# Mutations in a nanobody modelled against an actinomycete tail assembly chaperone

The starting design was a 125-residue nanobody (VHH) that could not be placed with confidence on its target, a tail assembly chaperone from Actinomycetes. All structures and effects on binding described here were computed rather than measured.

Target: MIEFKVRPEGGELFEVTATTRDILSWEKVTKGASLKQLMENLHTADLYKVAHFAAKRQQLFTGSLQEFEETCDLEFEIEEEGQDPTPSAR

Starting design: QVQLVESGGGSVQAGGSLRLSCAASGRTDSIYSMAWFRQAPGKERENVAVIGLRSRIIYYAESVKGRFTISRDNAKNTVYLQMNSLKPEDTAVYYCAASETEGIVSLRPEQYAYWGQGTQVTVSS

Residues are numbered sequentially along each chain, not by an antibody scheme. Every mutation was made in the binder, and each mutant was built from and compared with the reference, the best design up to that point.

## The CDR2 and CDR3 loops

With S55G and I58L, both in CDR2, the predicted interface was poorer than that of the reference. The mutations removed a hydroxyl and reshaped a hydrophobic side chain, but neither design had a reliable pose from which to explain the difference.

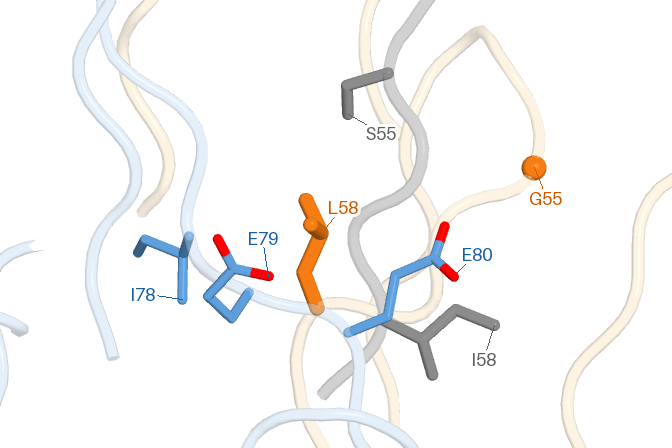
I58L and S55G near target I78, E79 and E80, with the earlier binder laid onto the new pose (old side chains gray, new ones orange, target residues blue). Dashes in these pictures mark polar contacts in a single prediction; the description keeps to bonds found in a majority of the models.

I58V in CDR2, together with G103F in CDR3, rendered the binder less potent in the prediction. One side chain shrank and a glycine acquired an aromatic ring, while the placement remained uncertain.

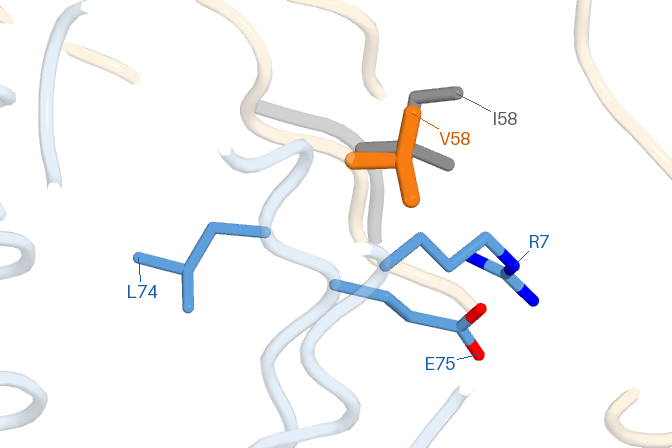
I58V with target R7, L74 and E75.

The CDR2 mutant R56E/I58Y was predicted to bind more loosely than the reference. It reversed a charge and added a ring, again without a dependable pose to interpret.

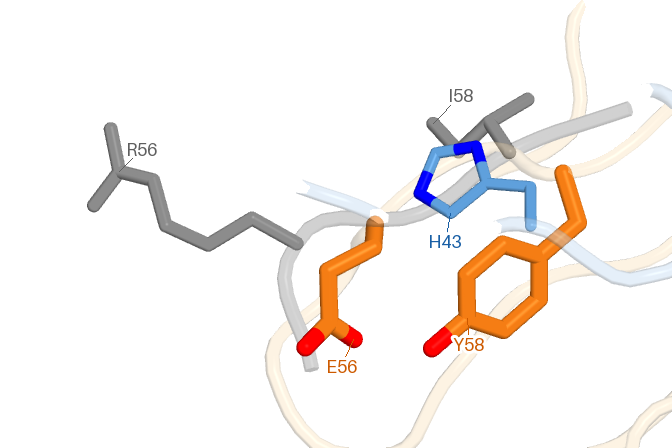
R56E and I58Y near target H43, with the earlier binder laid onto the new pose.

In the presence of Y59S in CDR2 and S106T in CDR3, predicted binding appeared essentially unaffected. The binder still had no settled position, so this said little about either site, and the starting design remained the reference.

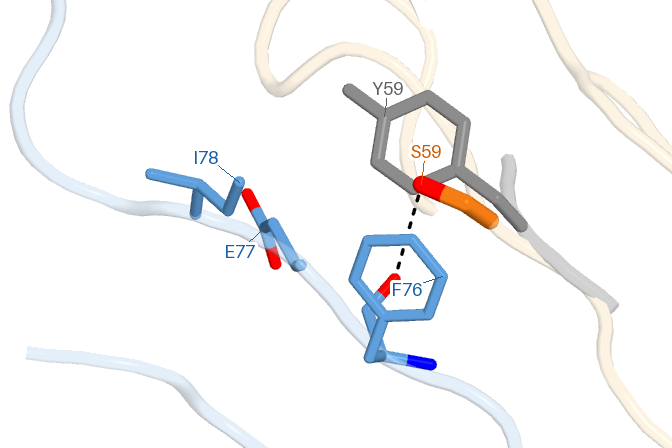
Y59S with target F76, E77 and I78.

Carrying I58R in CDR2 and I104R in CDR3, the modelled complex appeared more stable, and this mutant became the reference. A confident pose emerged. R58 formed a salt bridge with target D73, and its backbone hydrogen-bonded to that of target L74 and F76, as in the pairing of β-strands. R104 lay against target N41 and H43, where a helix gives way to a loop. Added positive charge plausibly suited this acidic target, although the two mutations could not be credited separately.

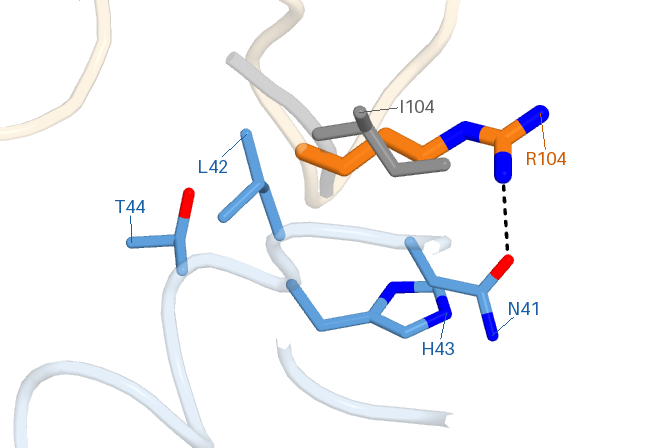
I104R with target N41, L42, H43 and T44.

## CDR3 at the target's L42–T44 segment

V105R greatly weakened predicted binding. V105 had shared a backbone hydrogen bond with target L42 and rested on target F76, whereas the arginine mutant could no longer be placed reliably. A long, charged side chain was probably ill suited to this hydrophobic patch.

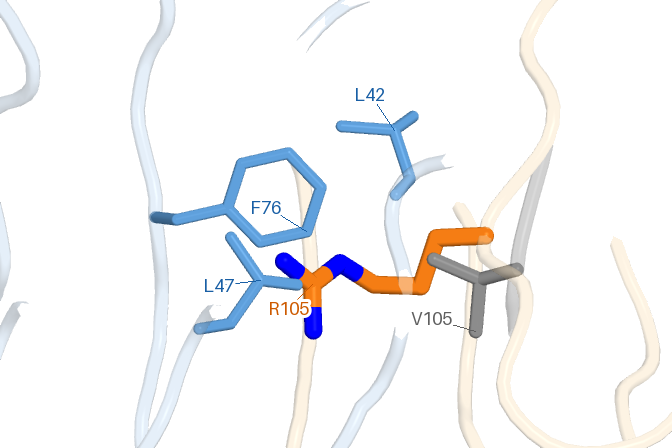
V105R with target L42, L47 and F76, the mutant being laid onto the earlier design's pose.

The interface predicted for G103S was worse than that of the reference. Serine kept the hydrogen bonds that the glycine backbone had made to target H43 and T44, but binder R56 lost a backbone hydrogen bond to target Y48. The local contacts did not explain the decline; even a small side chain may have shifted the fit.

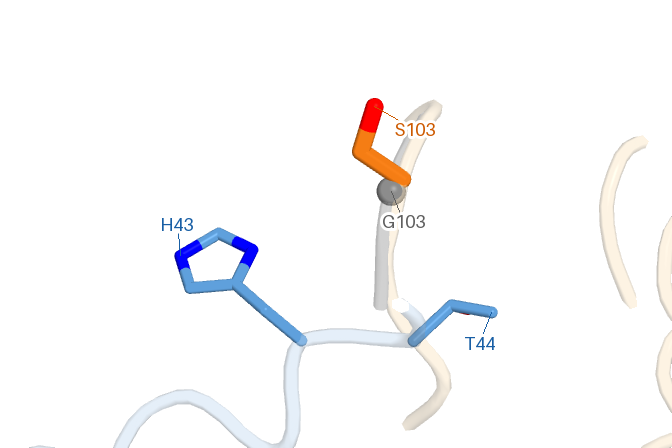
G103S with target H43 and T44.

## CDR2 beside the target's helices and strand

S55R made the binder more potent in the prediction and was carried forward. Serine had only grazed target T44 and Y48. Arginine hydrogen-bonded to T44, lay along T44, A45 and Y48, and formed a salt bridge with target E69, so its reach and charge probably both helped. Binder Y32 and Y59 gained packing on target T44 and I78, respectively. In exchange, binder R56 lost a hydrogen bond to the target's C72 backbone, and binder I57 came away from target Y48.

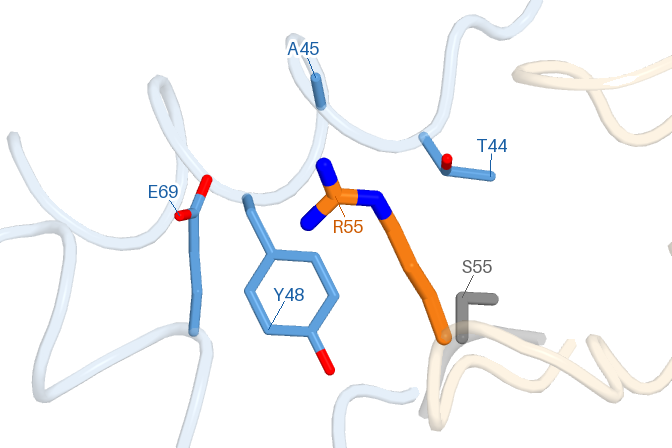
S55R with target T44, A45, Y48 and E69.

The reversion R58I was expected to bind more loosely than the reference. Isoleucine preserved the backbone pairing with target L74 and F76 and packed on target E75, but could not form the salt bridge to target D73. Binder R55 also lost its hydrogen bond to target T44 and its packing on A45, and binder R56 lost a salt bridge to target E9. The return of binder I57 to target Y48 apparently did not offset these losses.

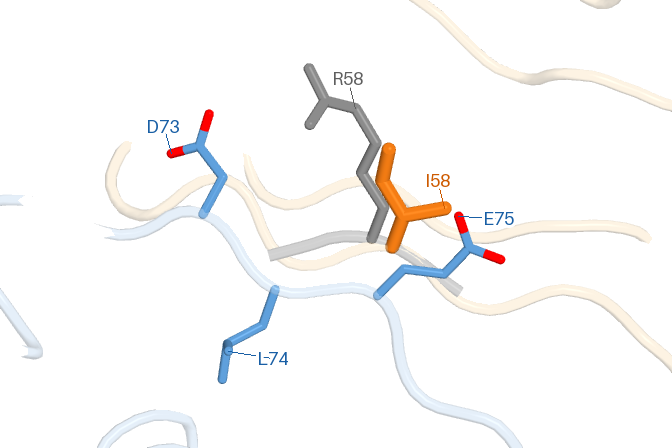
R58I with target D73, L74 and E75.

## CDR3 positions 103 and 107

With G103K and L107Y present, predicted binding was sharply diminished. K103 kept its backbone bonds to target T44 but not the one to H43, and Y107 packed on target L42 as leucine had. Binder V105 lost its packing on L42, and binder Y59 came off target I78. The extra bulk may have displaced the binder, but either mutation could have been responsible.

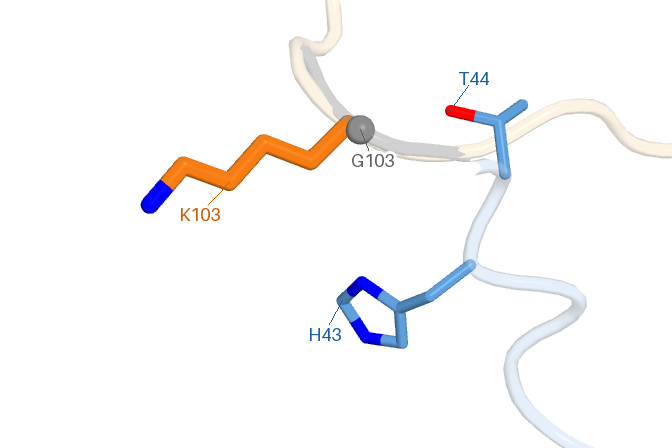
G103K with target H43 and T44.

## CDR2 and its surroundings

Carrying G52I and R58I, the complex was predicted to be more stable, and the pair entered the reference. I58 again exchanged the salt bridge to target D73 for packing on E75, while position 52 made no persistent target contact before or after. Binder Y60 gained a backbone bond with target F76, extending the strand pairing, and binder I57 packed on target Y48. Binder Y32 and R55 lost hydrogen bonds to target T44, and Y32 also lost its packing there. Because R58I alone had been unfavorable, the gain pointed to G52I, which perhaps acted indirectly by stiffening or supporting CDR2.

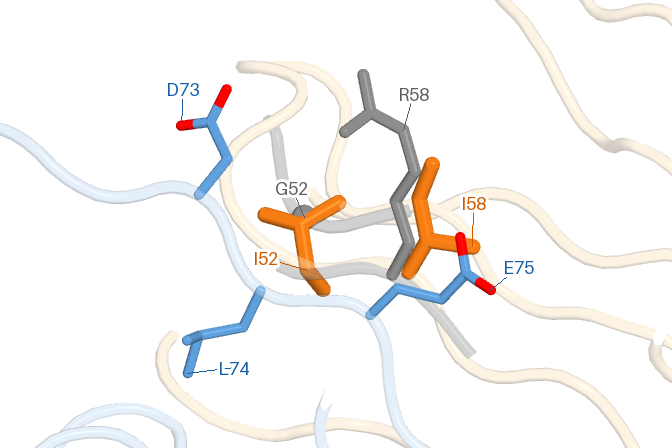
R58I and G52I, with target D73, L74 and E75.

I57V had no appreciable effect on predicted binding and was not retained. The shorter side chain no longer reached target T44 but still packed on target Y48 and F76, suggesting that the aromatic contacts mattered more.

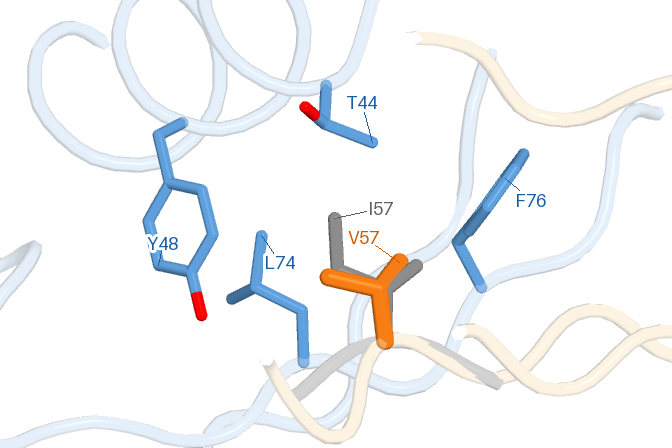
I57V with target T44, Y48, L74 and F76.

For R56W with I57V, the computed interface was inferior to that of the reference. R56 had formed a salt bridge with target D73 and hydrogen bonds to target Y48 and the backbone of E69, C72 and L74. Tryptophan kept only the L74 bond and rested on D73, while V57 packed on target Y48, L74 and F76. Since I57V alone had been neutral, the likelier cause was the bulky, uncharged ring in this polar site.

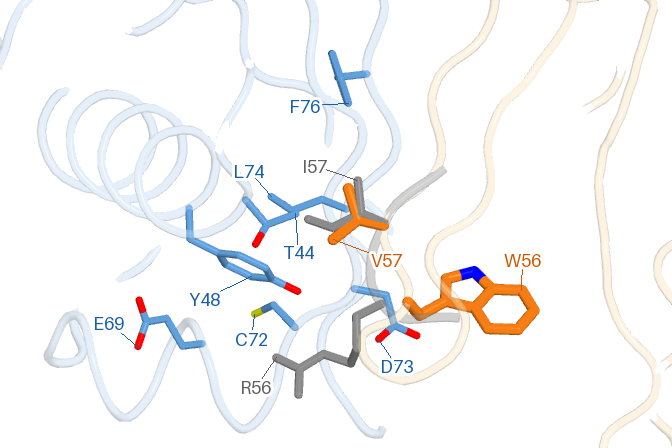
R56W and I57V with target T44, Y48, E69, C72, D73, L74 and F76.

Y32L, in CDR1, left the binder neither more nor less potent in the prediction and was not adopted. Tyrosine had only brushed target T44, and leucine made no lasting contact, consistent with a peripheral position.

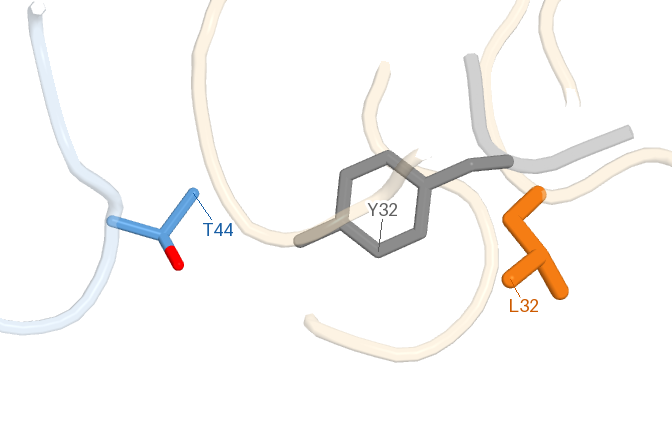
Y32L with target T44.

R56K was predicted to bind on par with the reference, which was kept. Like tryptophan, lysine retained only the backbone bond to target L74 and packing on D73; elsewhere, binder Y32 gained a hydrogen bond to target T44. The contrast with tryptophan suggested that a flexible, positive side chain mattered more here than the particular bonds made by arginine.

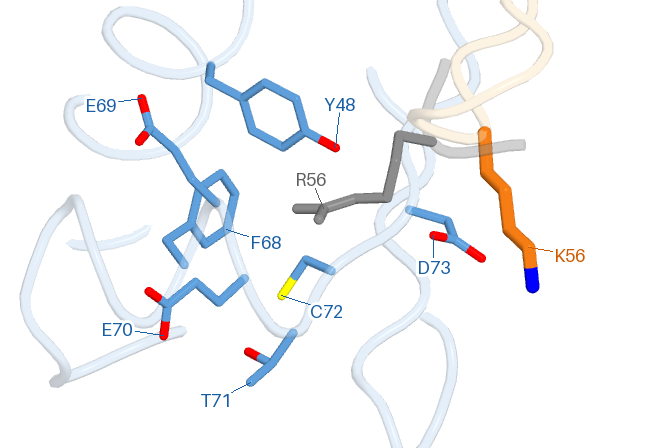
R56K with target Y48, F68, E69, E70, T71, C72 and D73.

In the presence of R56V and I57A, modelled binding fell steeply. No trustworthy pose remained. The pair removed both the positive charge beside target D73 and most of the side chain that had covered target Y48 and F76, and their contributions could not be separated.

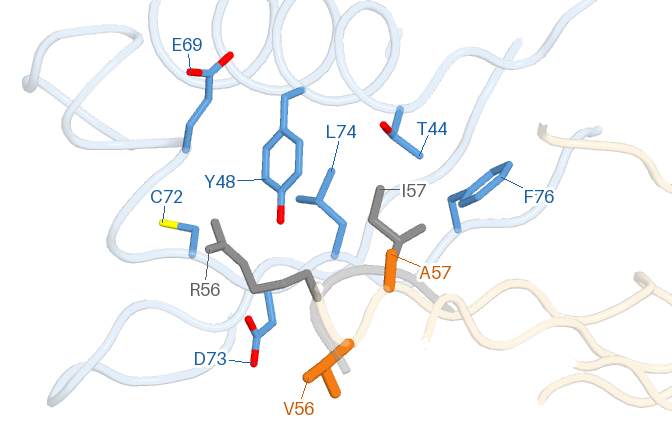
R56V and I57A with target T44, Y48, E69, C72, D73, L74 and F76, the mutant being laid onto the earlier design's pose.

## CDR2 position 59 and CDR3 position 104

Carrying Y59L and R104Y, the complex appeared far less stable in the prediction. L59 still packed on target F76 and I78 but lost tyrosine's contact with E77. Y104 lay on target H43 as arginine had, and binder Y32 gained a hydrogen bond to target T44. These modest changes did not account for so large a decline, although the loss of a positive charge or of the ring along the strand may have contributed.

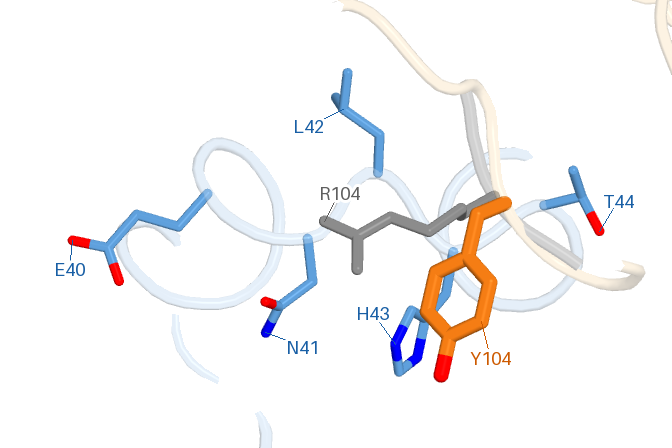
R104Y with target E40, N41, L42, H43 and T44.

## The resulting interface

The best design overall differed from the start by G52I, S55R and I104R, with position 58 returned to isoleucine. It had a confident pose and was predicted to bind far better than the starting design.

Final design: QVQLVESGGGSVQAGGSLRLSCAASGRTDSIYSMAWFRQAPGKERENVAVIILRRRIIYYAESVKGRFTISRDNAKNTVYLQMNSLKPEDTAVYYCAASETEGRVSLRPEQYAYWGQGTQVTVSS

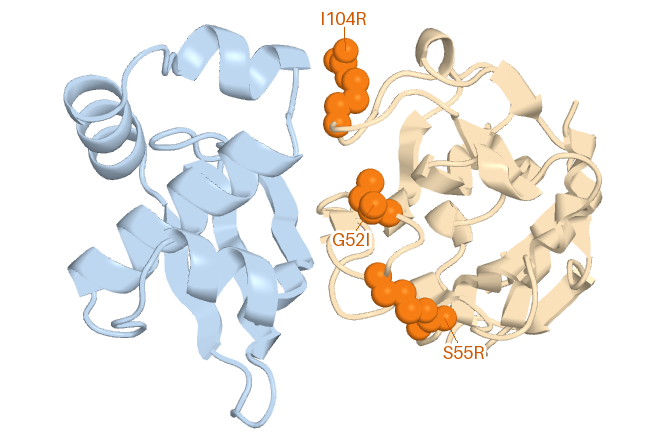
The whole final complex, with the target pale blue, the binder pale orange and side chains that differ from the start shown as orange spheres.

The predictions favored a binder that paired its backbone with the target's L74–F76 strand through positions 56, 58 and 60. Along this stretch, they favored arginine or lysine at 56 beside target D73, isoleucine or valine at 57 against target Y48 and F76, and retention of Y59 over target F76–I78. Isoleucine at 58 was favored over arginine only when accompanied by I52. Arginine at 55 helped when introduced, although it was not among the main final contacts. In the framework, binder K65 formed a salt bridge with target E77, whereas binder E62 sat close to the like-charged target E79, an untested possible liability.

In CDR3, the preferred arrangement was glycine at 103 against target T44, arginine at 104 on target H43, and hydrophobic V105 and L107 on target L42, with V105 also reaching target F76. The predictions argued against a side chain at 103, arginine at 105 and tryptophan at 56, as well as against shrinking 56 and 57 together or replacing both Y59 and R104.